The target is the YjbR protein from Halogranum.

Target sequence: MQYFTDASAGLREAFEREVLSWPDVSVQTTFGCPSYRVADARFAVLSDQGVSLTCLPDDERRSLAATHQLRPFVADGRAVASWTTVSVTPETVDSLLPAVRQGYEAARSV

Starting antibody Fv, numbered sequentially along each chain: VH: QVQLQESGPGLVKPSQTLSLTCSFSGFSLSSLLQEVGWIRQPSGKGLEWLAHIVTKRNTFYNPSLKSRLTISKDTSKNQVSLKITSVTAADTAVYFCARKDFEIDVIDDWGQGTLVTVSS VL: DIQMTQSTSSLSASVGDRVTITCRASQDYKYDLSWYQQKPGKAVKLLIYYDNKLQSGVPSRFSGSGSGTDYTLTISSLQQEDFATYFCLQDVRNRLTFGQGTKLEIK

Computed backbone of the complex, before any changes:
């Protein structure tokens, strides 16, 4: 089963509307999922599980946990524990964009 | 050090199934971070992507060839396999396996390739 | 449909020449582009990724440039070992699409 299917096309459209407007963001493919890089670092991955933040600083992850349920990304019954995954819809993804921005800024900083 | 080695039959008759194996050293297929694919090159022509595998059930195929392709992995043998059914002379090519590096999301390690000829 | 075009299939040059090889995407997909070197009997080698980032161990005479739809690989001073075939690649929505290749031959 692919981890990103047509079921998440609406989420991708809503997410990219904001995130692709940010300076120097490009798209890659990770496990068949759209993934987003700035500088030399991936900061987000989209899947049918939601949005995975792949380089979110620990203090920002703790802040996010106060308002969202955080999960690892799961592939073949195994967890990518370093990824912080939040289940969102096209209608709710905007609540997550501040945290996505923090991951982007962390990836952008050297 | 990552190394990939293709193994194939050399010669296959038309209408038969072509089976290829990629063996690895320097990394383990049991890791979730291992994306492996197959690319082919007919003589004097360009590279054509065939398939990619992440997990047993997470596979991707070139749509123009999808009905004839099956990619699979055997983590106990540290191998990835490709089958191509109903081969014709158009399937004569050098076949490469390659690994996508998780950190940069780009194919960076290739095998040396194995020639497969489809002939009567 | 997704296409990568290398309009020059063969290019003749001499050692010391500055060489440019071009690659054109059918549209701006926002995906990264990479460049590869192929020599007979050897494993294909990654040269450039993220459009312009030099892979570790690749000589600094190689560089990548461009964005959007038009990309260029440059070899600033051609060496004997640089005679090979060069391919661009994009992975767009789980389809890996290569350019047709440009064979660089000794003049």
């Amino acid at each position: 089963m692919q981890y990103f299917t047509d079921a998440s096309a609406g989420l991708r459209e809503a997410f990219e509307r904001e995130v692709l407007s940010w300076p120097d963001v490009s798209v890659q493919t990770t496990f068949g999922c759209p993934s987003y890089r700035v500088a030399d670092a991936r900061f987000a991955v989209l899947s049918d599980q939601g949005v995975s933040l792949t380089c979110l600083p620990d203090d920002e992850r703790r802040s996010l946990a106060a308002t969202h349920q955080l999960r690892p990304f799961v592939a073949d019954g195994r967890a990518v524990a370093s990824w912080t995954t939040v289940s969102v819809t096209p209608e709710t993804v905007d609540s997550l964009l501040p945290a996505v921005r923090q991951g982007y800024e962390a990836a952008r900083s050297v | 050090q990552v190394q990939l080695q293709e193994s194939g039959p050399g010669l296959v008759k038309p209408s038969q199934t072509l089976s290829l194996t990629c063996s690895f050293s320097g990394f383990s297929l049991s890791s979730l971070l291992q994306e492996v694919g197959w690319i082919r090159q007919p003589s004097g022509k360009g590279l054509e992507w065939l398939a990619h595998i992440v997990t047993k059930r997470n596979t991707f195929y070139n749509p123009s060839l999808k009905s004839r392709l099956t990619i699979s992995k055997d983590t106990s043998k540290n191998q990835v396999s490709l089958k191509i059914t109903s081969v014709t002379a158009a399937d004569t090519a050098v076949y490469f396996c390659a690994r996508k590096d998780f950190e940069i999301d780009v194919i960076d390690d290739w095998g040396q390739g194995t020639l497969v000829t489809v002939s009567s | 449909d997704i296409q990568m075009t290398q309009s020059t299939s063969s290019l003749s040059a001499s050692v010391g020449d500055r060489v440019t090889i071009t690659c054109r995407a059918s549209q701006d997909y926002k995906y990264d582009l990479s460049w590869y070197q192929q020599k007979p009997g050897k494993a294909v080698k990654l040269l450039i990724y993220y459009d312009n980032k030099l892979q570790s161990g690749v000589p600094s005479r190689f560089s990548g440039s461009g964005s959007g739809t038009d990309y260029t690989l440059t070899i600033s001073s051609l060496q004997q070992e640089d005679f090979a075939t060069y391919f661009c690649l994009q992975d767009v929505r789980n389809r890996l699409t290569f350019g047709q290749g440009t064979k660089l031959e000794i003049k």

All structures and effects described here are computed predictions, not measurements.

## Mutant 1

We begin with VH L33Q, VH D105N and VL D32T. VH L33 grazes target F31, while VH D105 and VL D32 form salt bridges with target R42 and R37, respectively. What is your verdict: tighter, looser or the same binding?

Prediction: much looser. No reliable pose emerges. Losing two salt bridges may matter, but the three swaps cannot be separated here.

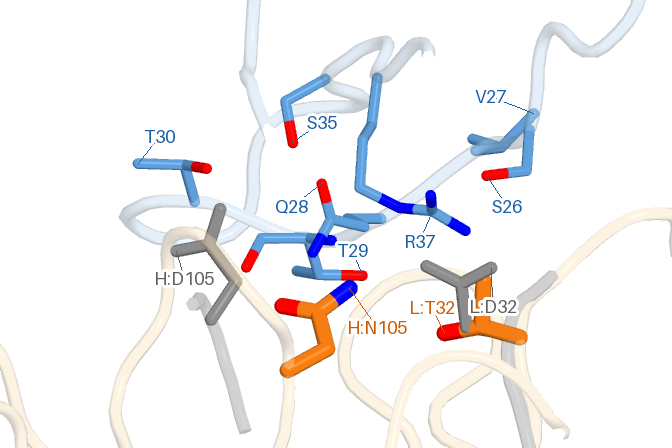
VH D105N and VL D32T overlaid on the earlier pose near target S26, Q28, T30 and R37, with old side chains gray, new ones orange and target residues blue. In every panel, a dashed line is a polar contact in that particular model; the discussion ignores those that don't recur across predictions.

## Mutant 2

VL Y50, in CDR-L2, lies against target R37. Would VL Y50E be a gain or a loss for binding?

Prediction: a large loss, with no dependable pose. An acid beside arginine sounds attractive, but the ring's broad surface probably matters more, and target D40 nearby may repel glutamate.

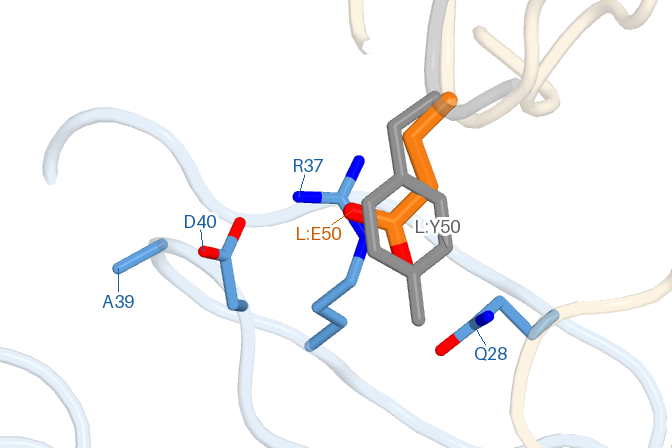
VL Y50E overlaid on the earlier pose near target R37 and D40.

## Mutant 3

VL K30 pairs its backbone with that of target V27. VL Y31 hydrogen-bonds to target R12 and rests on V27 and Q28. A quick check on VL K30R with VL Y31W: gain, loss or wash?

Prediction: a large loss. The pose becomes uncertain. Tryptophan is bulkier and lacks tyrosine's hydroxyl, though either swap could be responsible.

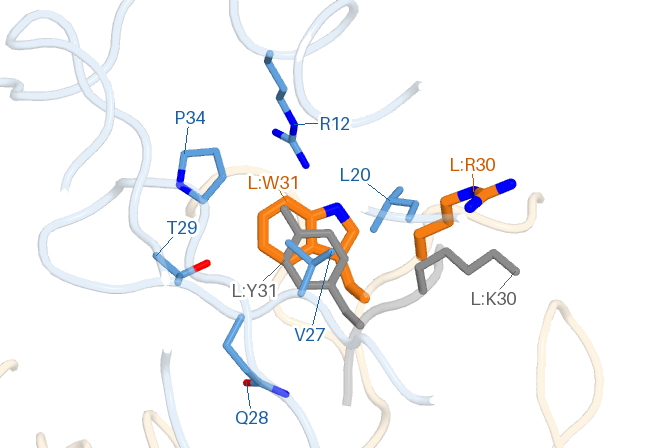
VL K30R and VL Y31W with target R12, V27 and Q28.

## Mutant 4

VH S30 hydrogen-bonds to target R78 through its backbone, and VL D51 has no lasting target contact. Do VH S30A and VL D51N help or harm binding?

Prediction: they help, and both are carried forward. VH A30 keeps the backbone bond, which needs no hydroxyl, and VL N51 still makes no steady contact. New hydrogen bonds join VL K30 to target S26 and VL D32 to target Q28, so the benefit may be indirect.

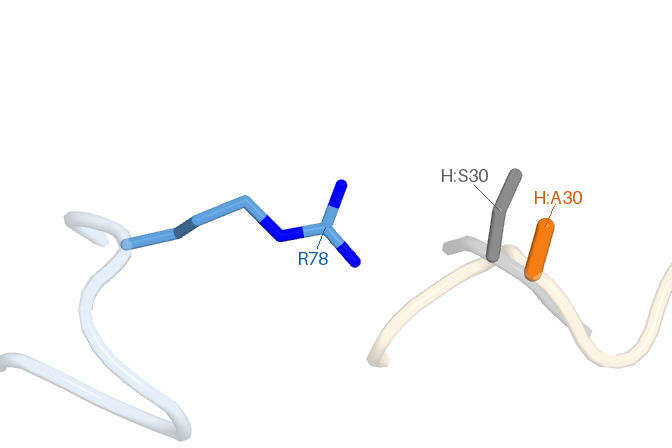
VH S30A beside target R78.

## Mutant 5

VH L32 leans on target R78. VH D105 contacts target Q28 and T30 as well as R42. With VH L32G and VH D105R, is binding tighter, looser or unchanged?

Prediction: much looser than the best design so far, with no convincing pose. Glycine removes a packing side chain, and arginine puts positive charge near target R42. Both plausibly hurt.

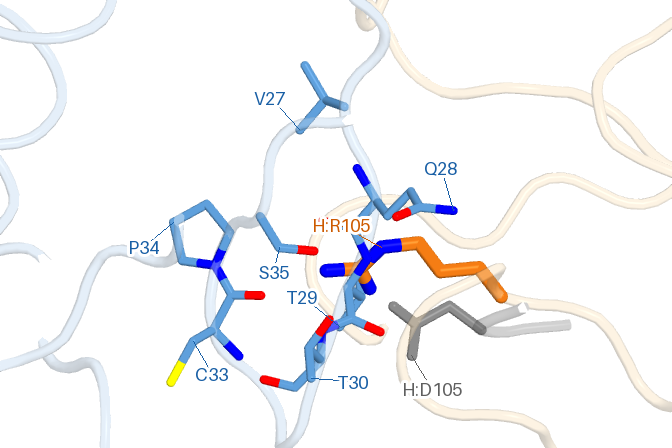
VH D105R overlaid on the earlier pose near target Q28, T30 and S35.

## Mutant 6

VH R57 bonds backbone to backbone with target M1, and VH T59 brushes target Q2. VL D32 engages target S26, V27, Q28 and R37. Would VH R57E, VH T59K and VL D32P bring a gain or a loss?

Prediction: a loss. Both VH positions keep their contacts, but VL P32 merely rests on target Q28. Proline has neither a backbone NH nor a charge, making it the likeliest cause.

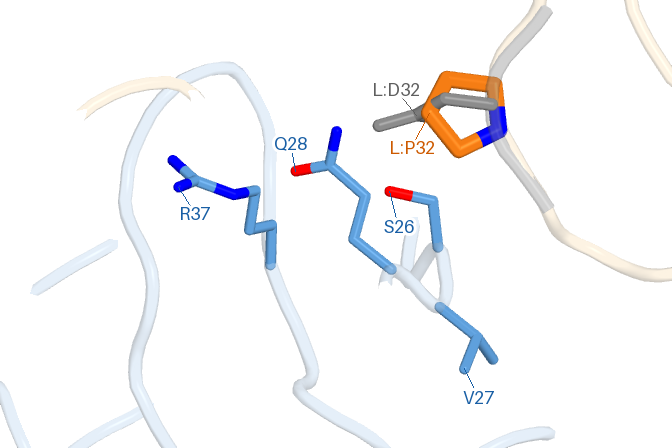
VL D32P with target S26, V27, Q28 and R37.

## Mutant 7

VH F102, in CDR-H3, nestles against target T30, F31 and W83, and its backbone bonds to R42. VH T59 just reaches target Q2. Check VH T59K with VH F102M: gain, loss or wash?

Prediction: a loss. VH K59 still brushes target Q2, while VH M102 keeps the backbone bond but loses the packing. A flat ring probably suits this aromatic patch better than a flexible chain.

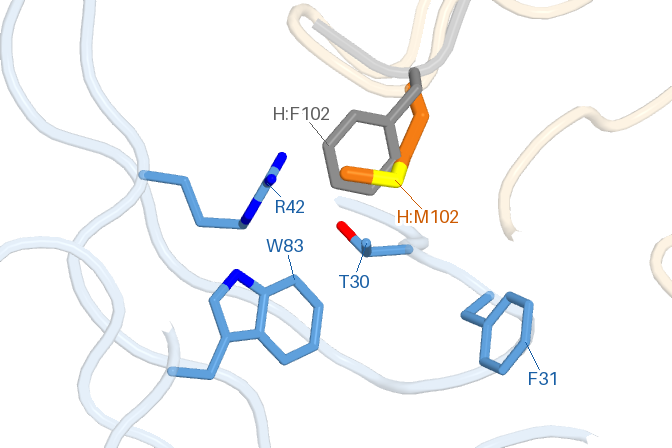
VH F102M with target T30, F31, R42 and W83.

## Mutant 8

VH A30 holds target R78 by a backbone bond, and VH F60 covers target Q2 and G32. Plainly, do VH A30R and VH F60P help or harm?

Prediction: they harm, badly. VH R30 retains the bond, but VH P60 has no steady contact, and VH E35 stops packing against target F31. The missing ring is a likely cause, though arginine near target R78 may contribute.

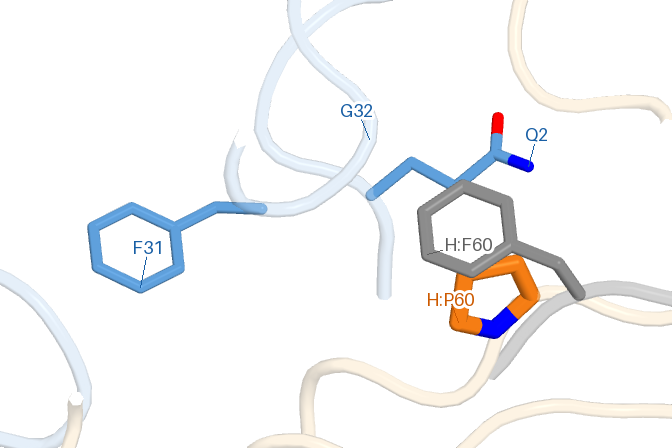
VH F60P with target Q2, F31 and G32.

## Mutant 9

VH L33 skims target F31, while VL D91 lies against target T29 and bonds to it through the backbone. Your verdict on VH L33Y with VL D91S: tighter, looser or the same?

Prediction: much looser, with no trustworthy pose. Tyrosine may be too large or polar here, and serine may be too short to pack on target T29.

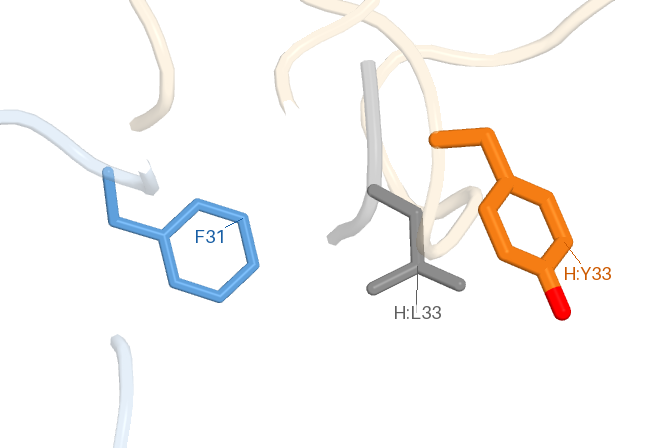
VH L33Y overlaid on the earlier pose beside target F31.

## Mutant 10

VH D105 and VL K53 form salt bridges with target R42 and D40, respectively. VL R93 sits near the like-charged target R12. Would VH D105S, VL K53I and VL R93P be a gain or a loss?

Prediction: a large loss. The complex has no settled pose. Any relief from repulsion is presumably outweighed by two missing salt bridges or by proline's strain on CDR-L3.

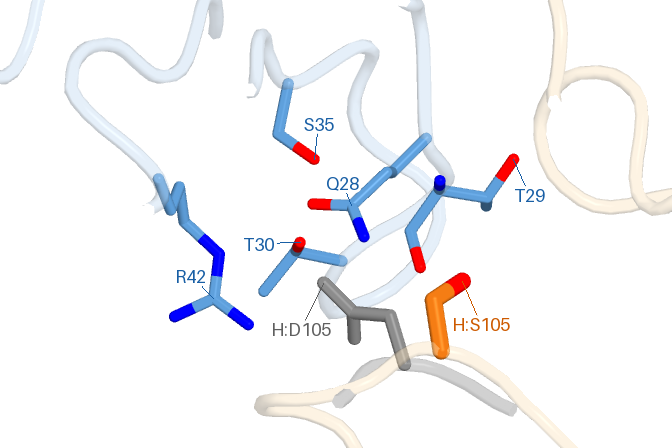
VH D105S overlaid on the earlier pose near target Q28, T30 and R42.

## Mutant 11

VH E35 and VH V54 both press on target F31, and the glutamate also bonds to its backbone. VH D105 pairs with target R42. Are VH E35D, VH V54P and VH D105E a gain, a loss or a wash?

Prediction: a large loss, leaving the pose in doubt. Every charge is preserved, so altered reach or proline's rigidity probably matters.

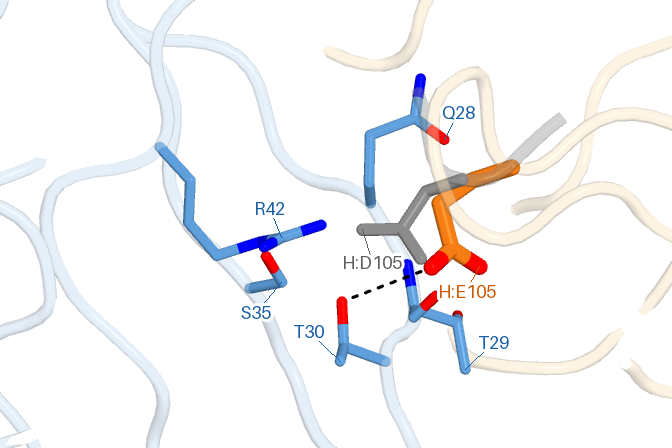
VH D105E with target Q28, T30 and R42.

## Mutant 12

VH L32, in CDR-H1, rests against target R78. Does VH L32I help or harm binding?

Prediction: it helps, and joins the best design so far. Isoleucine still packs against target R78, and VH T55 gains a hydrogen bond to target Y3. Branching closer to the backbone may steady the loop or fit the arginine's stem better.

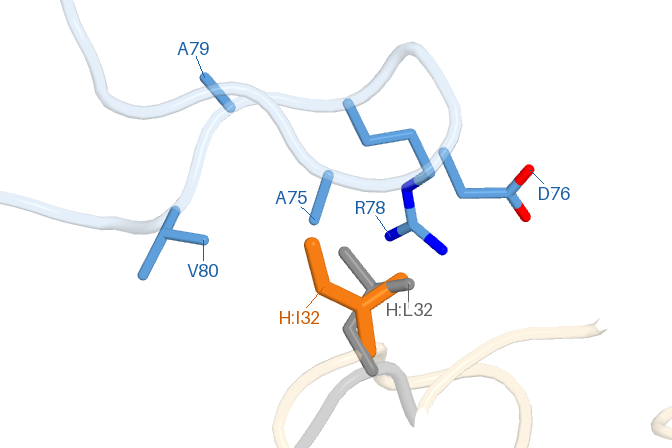
VH L32I with target A75, D76, R78 and V80.

## Mutant 13

Next door, VH L33 makes only glancing contact with target F31. With VH L33Q alone, is binding tighter, looser or the same?

Prediction: much looser. Glutamine still grazes target F31. VH T55 loses its bond to target Y3, while VH F102 gains packing on target T30. These shifts hardly explain so large a drop; leucine may support the loop from within.

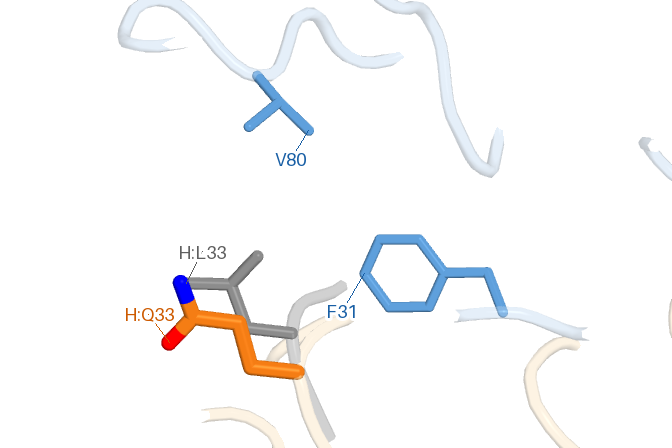
VH L33Q with target F31 and V80.

## Mutant 14

Neither VH D101 nor VL N52 touches the target consistently. VL D91 packs against target T29 and makes a backbone bond to it. Would VH D101S, VL N52S and VL D91E be a gain or a loss?

Prediction: a gain, and all three stay. The serines make no steady contact, and VL E91 keeps only the packing. Some hydrogen bonds go elsewhere too, but VH L33, VH N58 and VH F102 now pack against target F31, M1 and T30, respectively, and VL R93 no longer crowds target R12. Better overall seating may explain the gain, which no single swap can claim.

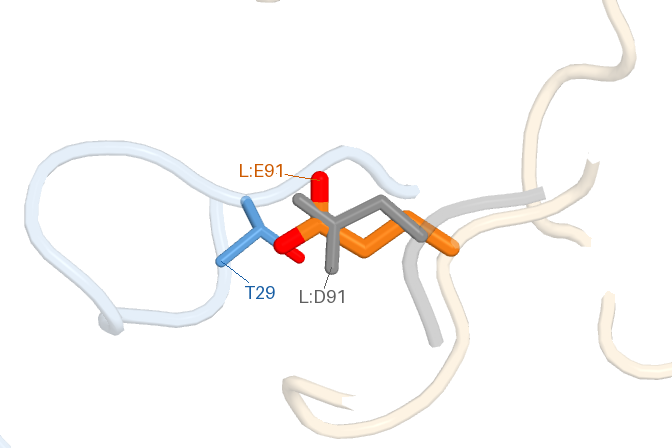
VL D91E beside target T29.

## Mutant 15

VH D105 contacts target Q28, T30 and R42, while VL N94 lies on target G32 and bonds to its backbone. Check VH D105Q with VL N94H: gain, loss or wash?

Prediction: a loss. VH Q105 keeps the contacts with target Q28 and T30 but, being neutral, forfeits the salt bridge. VL H94 leaves target G32 and only skims T29. Either lost link could account for the result.

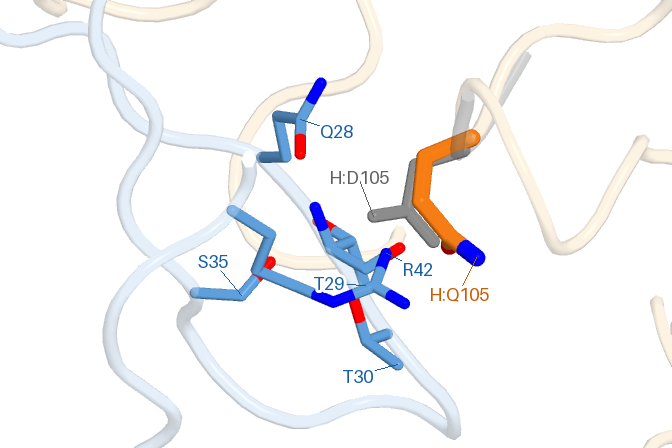
VH D105Q with target Q28, T30 and R42.

## Mutant 16

VL D32 hydrogen-bonds to target S26, V27 and Q28 and forms a salt bridge with R37. Does VL D32N help or harm?

Prediction: it harms. Asparagine keeps those hydrogen bonds but loses the salt bridge, and target R37 turns to VH E103 and VH D105 instead. With shape nearly unchanged, the charge appears to be what counts.

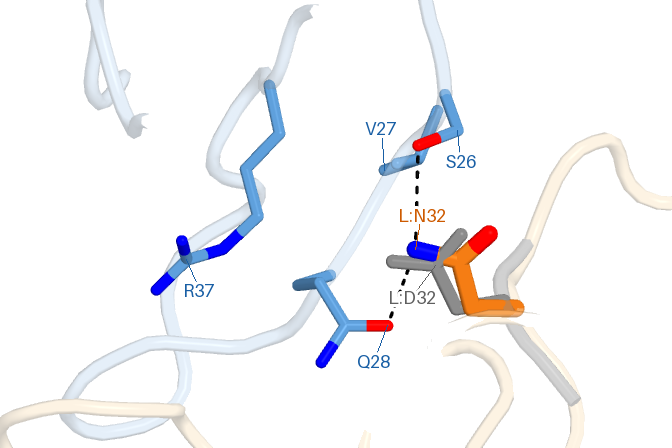
VL D32N with target S26, V27, Q28 and R37.

## Mutant 17

VL K30, in CDR-L1, bonds to target V27 backbone to backbone. Your verdict on VL K30G: tighter, looser or the same?

Prediction: much looser. Glycine scarcely reaches target V27. VL D32 also loses its backbone bond to that residue, and VH I104 loses its own to target Q28. Glycine's flexibility probably unsettles the loop along this strand, so even a backbone contact can depend on the side chain.

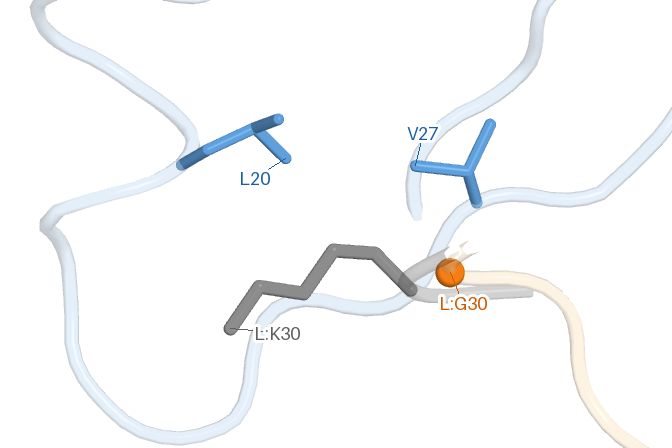
VL K30G with target L20 and V27.

## What this target wants

The best design overall is mutant 14, which carries VH S30A, L32I and D101S with VL D51N, N52S and D91E. It has a confidently modelled interface and is predicted to bind far better than the starting design.

Final sequence: VH: QVQLQESGPGLVKPSQTLSLTCSFSGFSLASILQEVGWIRQPSGKGLEWLAHIVTKRNTFYNPSLKSRLTISKDTSKNQVSLKITSVTAADTAVYFCARKSFEIDVIDDWGQGTLVTVSS VL: DIQMTQSTSSLSASVGDRVTITCRASQDYKYDLSWYQQKPGKAVKLLIYYNSKLQSGVPSRFSGSGSGTDYTLTISSLQQEDFATYFCLQEVRNRLTFGQGTKLEIK

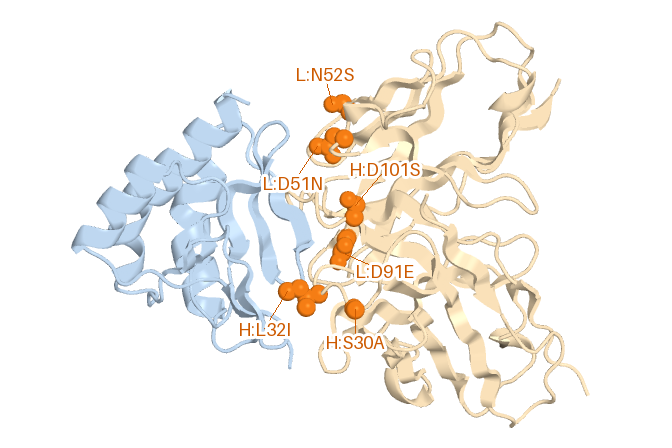
The final complex, with the target pale blue, the binder pale orange and side chains that differ from the start as orange spheres.

The predictions favor a binder that grips the target strand from S26 to T30 using VL K30, Y31 and D32 and CDR-H3. They favor aspartate at VL 32 facing target R37, with the ring of VL Y50 alongside. Aspartate at VH 105 for target R42 and lysine at VL 53 for target D40 also look valuable, although neither is tested alone.

Around target F31 and G32, the models prefer leucine at VH 33 and support keeping phenylalanine at VH 60 and VH 102, along with VH E35, VH V54 and VL N94. Against target R78, isoleucine at VH 32 does better than leucine.

The predictions argue against neutralizing salt bridges, replacing contacting rings and putting glycine or proline at contact positions, though much of that evidence comes from combined swaps. The predicted gains come from mutants with modest swaps that leave these anchors in place.